An aspartate in a loop of the target, a bacterial DUF7668 domain-containing protein, stands out at this site: arginines of the starting binder, an 83-residue minibinder, cluster around it. All structures and binding effects described here come from computation rather than experiment.

Target: MKEILVEKNEEDELPIPHIWRAKFRQIVSSFVEKDYKISEKIDLVNTVSGDTAQQIQEYIKDYGEVIVELLEETWNTSVYMWYEGYWNVYVDLFTESEGLSDLVLNVEVRERDDQYEFEIKLVFVP

Starting binder: VIEFPHRRAAQRRSLGELFARAQQRFARRMGEEFDDEAEVARFNAMSDEELLREIIAFRDEHAEEIEGNILNGLEARLRLRLQ

That aspartate is D102, which forms an acidic patch with target E98 and E65. Facing it are the binder's loop residue R13 and its helix 2 residues R21, R25 and R28. Nearby, binder E67, N69 and I70, where a loop enters helix 5, meet target Y59, D62 and Y63.

The mutant R21D+R25Q is predicted to bind far worse than the start. Both arginines formed salt bridges with target E98 and D102, and R25 also hydrogen-bonded to target Y63. The mutant cannot be placed reliably, plausibly because it removes positive charge and sets a carboxylate against acids.

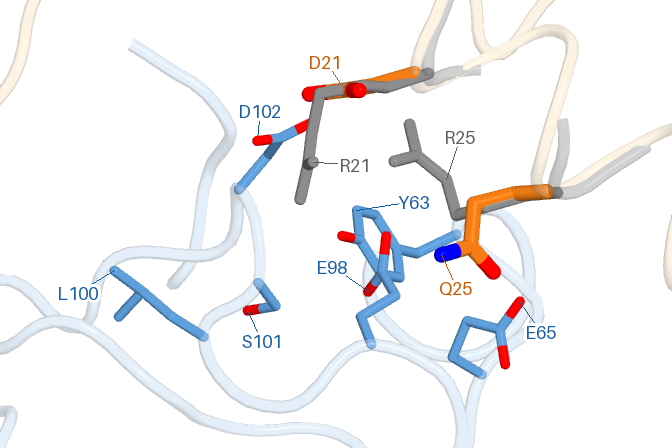
R21D+R25Q laid onto the earlier pose near target Y63, E98 and D102, with old side chains gray, new ones orange and target residues blue. These views use one predicted model apiece and draw its polar contacts as dashes; the description keeps to bonds found in a majority of the models.

With I66P, in the loop before helix 5, predicted binding is improved. Isoleucine had no lasting contact and proline only grazes target D62 and Y63, but the binder shifts, gaining hydrogen bonds from its E67 backbone and R29 to the backbones of those residues. Proline may stiffen the loop usefully. This becomes the running best.

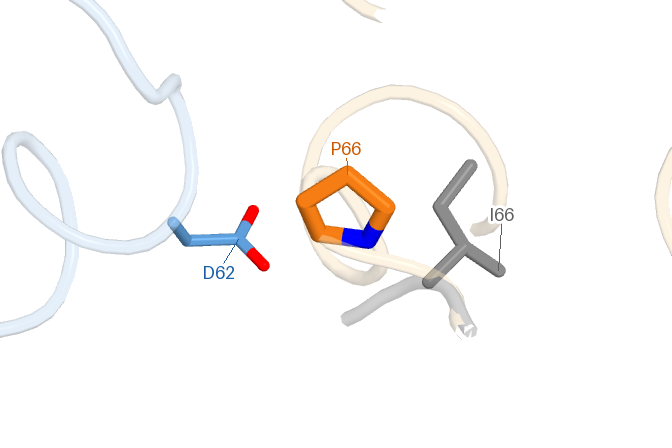
I66P beside target D62.

R28Q+E67Y makes the modelled interaction much weaker. Binder position 28 gives up its salt bridge to target E65, and position 67 its backbone hydrogen bond to target D62 and contact with Y63. The pose moves, and either edit could be responsible.

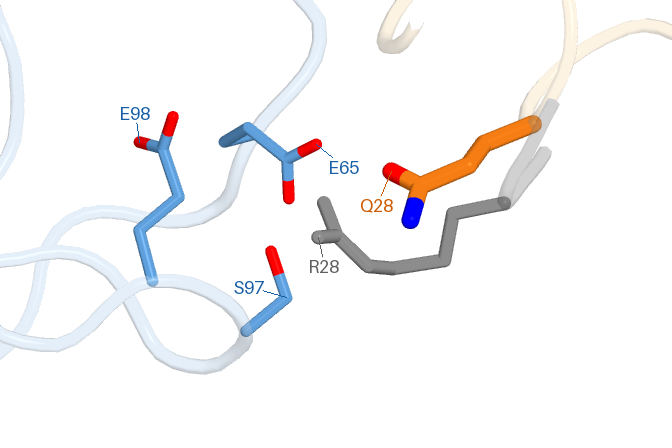
R28Q with target E65, S97 and E98.

E3M+E67R+N69D+I70L leaves predicted binding essentially unchanged and is not kept. Binder R67 lets go of the target, but D69 retains a backbone hydrogen bond to target D62, and L70 adds its own while resting against target Y63 and V125. Gains and losses may cancel.

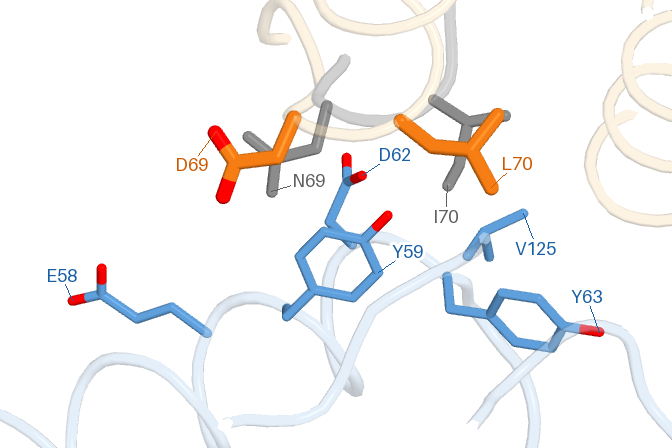
N69D and I70L near target Y59, D62, Y63 and V125.

E67N+I70T is predicted to stabilize the complex, and both edits join the running best. Binder N67 keeps the backbone bond to target D62, while T70 only brushes target Y59 and V125, where isoleucine sat closely. Removing a negative charge near D62 might help, but the contacts offer no clear explanation.

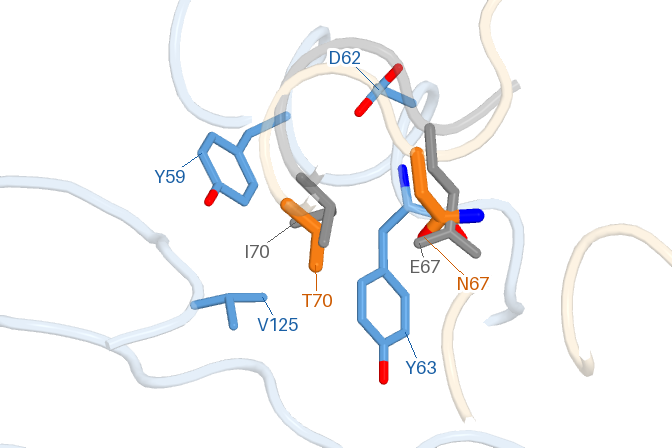
E67N+I70T with target Y59, D62, Y63 and V125.

For H6R+E49A+N67E+N69Q, predicted binding is sharply reduced. Binder positions 67 and 69 lose their hydrogen bonds to target D62 as the pose changes. That seems a likelier cause than the edits at 6 and 49, which had little or no contact, though none is tested alone.

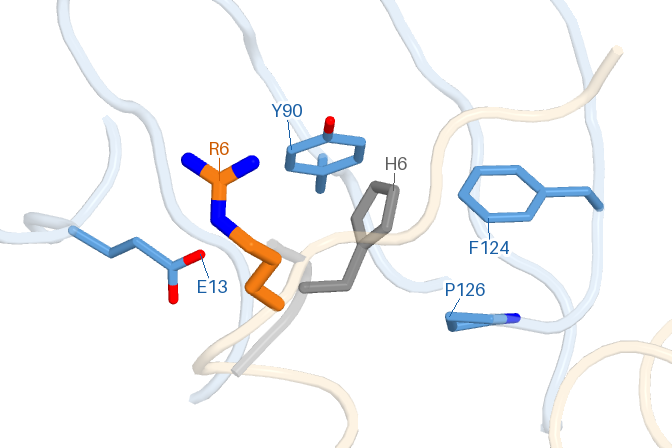
H6R near target E13, Y90, F124 and P126.

The mutant I2H+R8Q is predicted to bind about as well as the running best, which stands. Binder position 2 still has no stable partner, and Q8 in helix 1 lies against target E13, which arginine only skimmed, with no evident benefit.

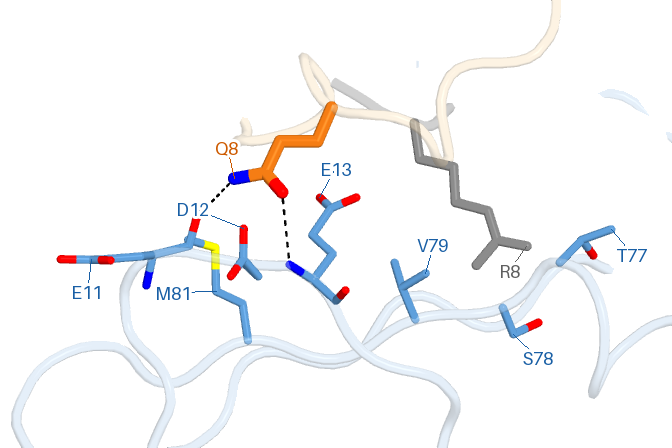
R8Q near target E13, V79 and M81.

R12H, in helix 1, has no appreciable effect on predicted binding and is left behind. The salt bridge to target D92 disappears and the binder repositions, so this ion pair appears dispensable.

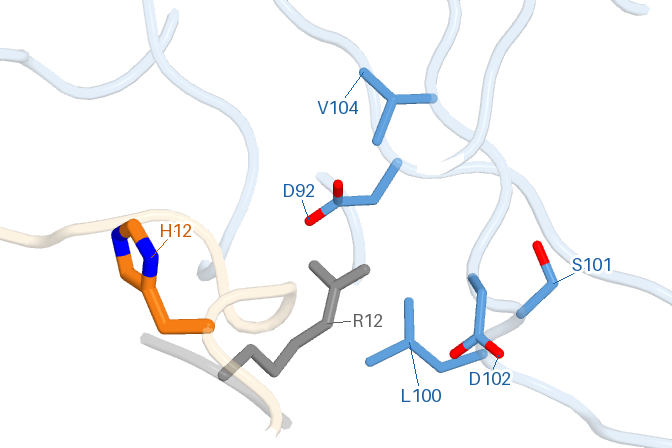
R12H with target D92, L100 and V104.

R13T is predicted to destabilize the complex. The short, neutral threonine cannot replace the salt bridge to target D102, and binder R21 also loses its links to target E98 and the L100 backbone. Unlike its neighbour R12, this arginine seems to help seat the binder on the acidic patch.

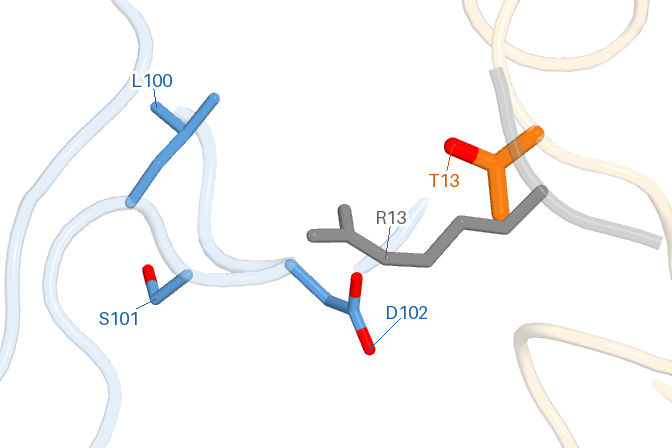
R13T beside target L100, S101 and D102.

With R8Y+R21F+R25H+E65R, the modelled interaction gets far weaker. No dependable arrangement of the complex emerges. Phenylalanine and a mostly neutral histidine probably cannot stand in for the arginines that paired with target E98 and D102, although the other edits may contribute.

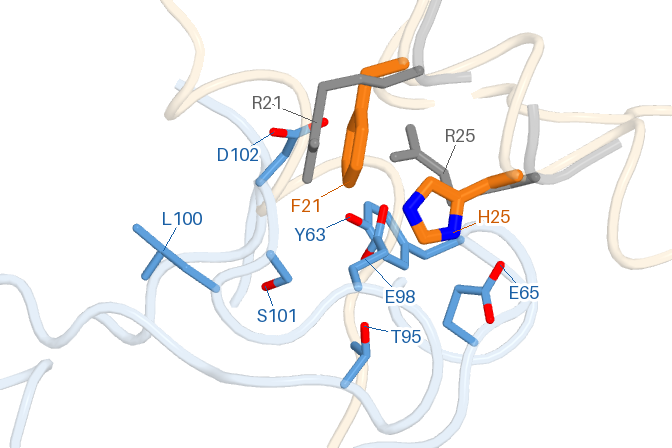
R21F and R25H laid onto the earlier pose near target Y63, E65, E98 and D102.

N69P greatly reduces predicted binding. Proline still lies against target Y59 and D62, but it has neither a backbone NH nor a side-chain amide, and the hydrogen bonds to D62 vanish. Binder N67 also loses its hold on target D62 and Y63. This single edit suggests that hydrogen bonding at the start of helix 5 matters more than filling the space.

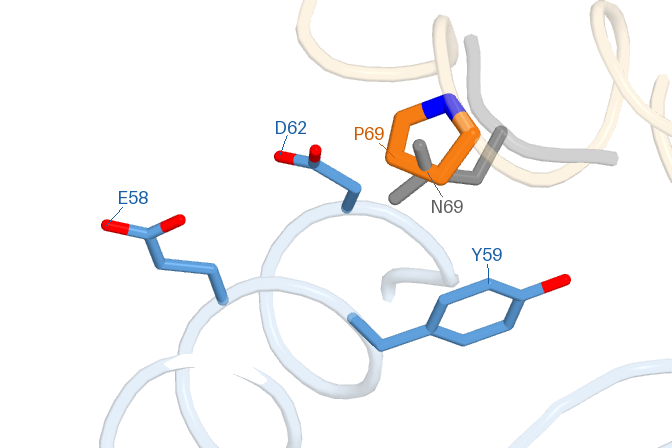
N69P with target E58, Y59 and D62.

Predicted binding is about the same for E3N+L18M+R21N+N67D, so the running best stays. Binder N21 trades salt bridges for a hydrogen bond to target D102, M18 touches that residue only lightly, and D67 keeps the backbone bond to target D62 despite their like charges. With R25 present, a charge at binder position 21 appears optional.

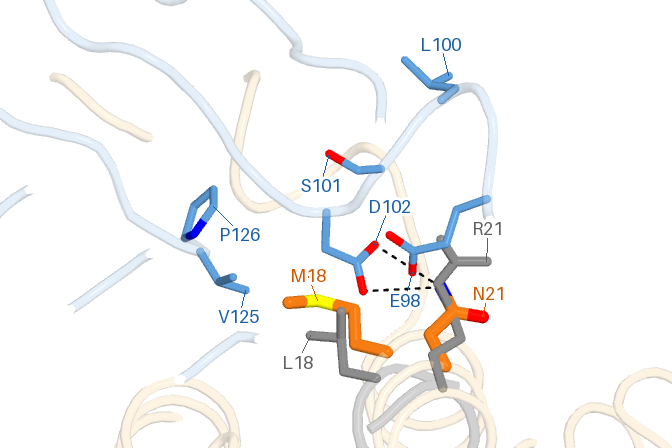
L18M and R21N near target E98, D102, V125 and P126.

The mutant R21N+R25N+N67M+N69K is predicted to bind much worse. Its placement is too uncertain to assign contacts. Since R21N was tolerated in the previous mutant, suspicion falls on removing binder R25 from the acidic patch, disturbing the asparagines bonded to target D62, or both.

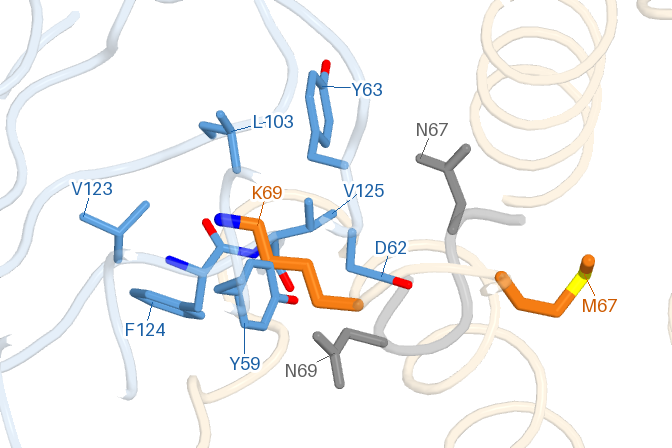
N67M and N69K laid onto the earlier pose near target Y59, D62 and Y63.

N67E+N69P is predicted to destabilize the complex severely. Both positions again lose their hydrogen bonds to target D62, as with N69P alone. New contacts, from binder F4 to target F124 and binder R28 to target S97, evidently do not compensate.

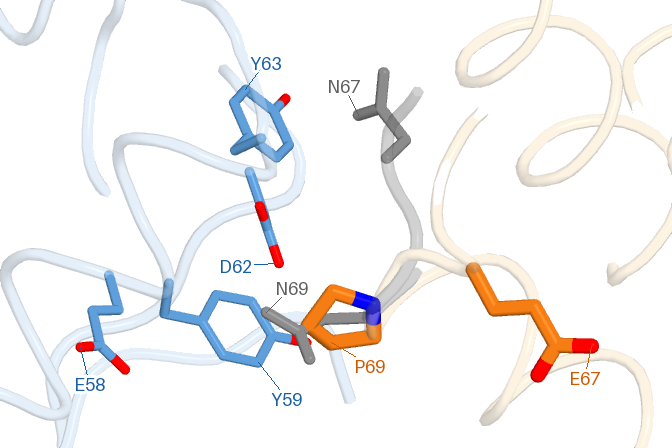
N67E+N69P with target Y59, D62 and Y63.

With R7L+A9Y+R21K+N67D, the modelled interaction gets stronger, and the mutant becomes the running best. In helix 1, alanine touched target P126; in the shifted pose, tyrosine lies against target V79, Y90 and V104 and hydrogen-bonds to D92, while its backbone bonds to target E13. A ring with a polar tip suits this hydrophobic surface edged by an acid. Binder L7 reaches target M81, K21 preserves the arginine's salt bridges, and D67 loses the backbone bond to target D62. The new packing is the likeliest source of the gain, but no edit is isolated.

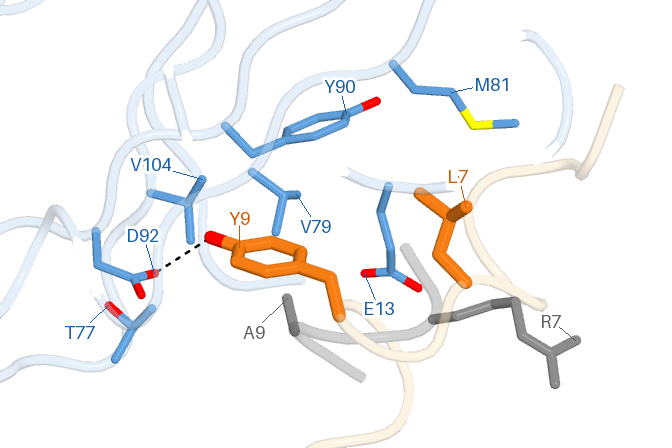
R7L and A9Y among target E13, V79, M81, Y90, D92 and V104.

R8K+Y9R+K21R+D67N is predicted to bind worse. Binder R9 forms a salt bridge with target D92 but gives up the tyrosine's packing, and binder V1, F4 and L7 part from target Y83, Y90 and M81, respectively. As the edits at 21 and 67 restore earlier residues, lost hydrophobic contact is a plausible cause.

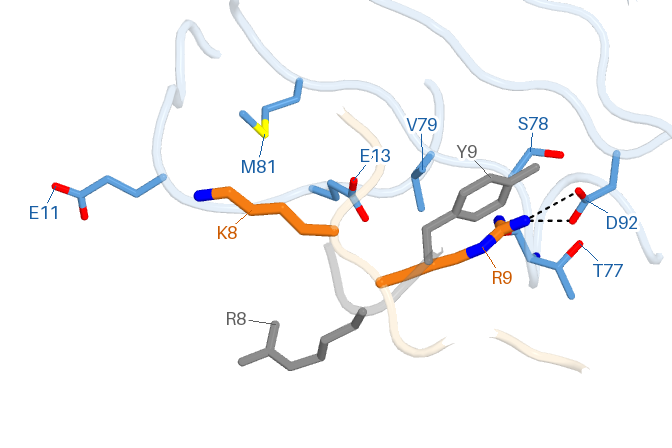
R8K and Y9R near target E13, T77, M81 and D92.

The best design overall carries R7L+A9Y+R21K+I66P+E67D+I70T and is predicted to bind far better than the start, with a confidently modelled interface.

Final binder: VIEFPHLRYAQRRSLGELFAKAQQRFARRMGEEFDDEAEVARFNAMSDEELLREIIAFRDEHAEEPDGNTLNGLEARLRLRLQ

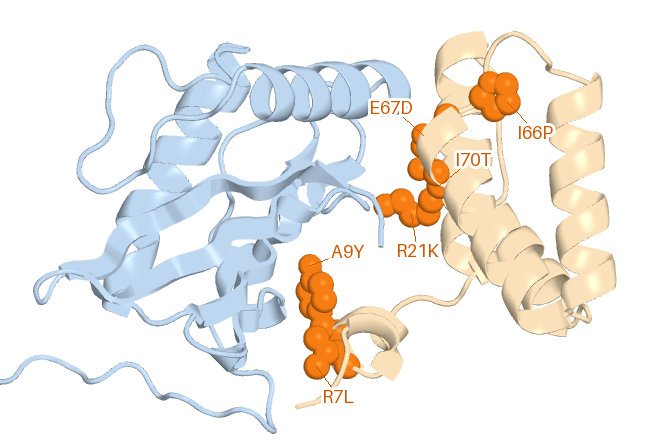
The whole final complex, with the target pale blue, the binder pale orange and side chains that differ from the start as orange spheres.

The predictions favor a binder that engages three parts of this target. At the acidic patch of target E65, E98 and D102, they favor arginine at binder positions 13 and 25, and probably 28, though only R13 is tested alone. Binder position 21 accepts arginine, lysine or asparagine, all able to donate a hydrogen bond to target D102.

At target D62, they favor hydrogen bonds from the start of helix 5, with asparagine at binder position 69 (aspartate is tolerated) and proline at 66 in the preceding loop. Positions 67 and 70 accept several side chains. On the surface formed by target V79, M81, Y90 and V104, they favor hydrophobic packing, supplied together by binder L7 and Y9.

The changes to avoid, by the same predictions, are removing the charge at binder position 13, stripping it from 21 and 25 together, and placing proline at 69. Glutamine or lysine at 69 and arginine at 9 are also suspect, although each appears only alongside other edits.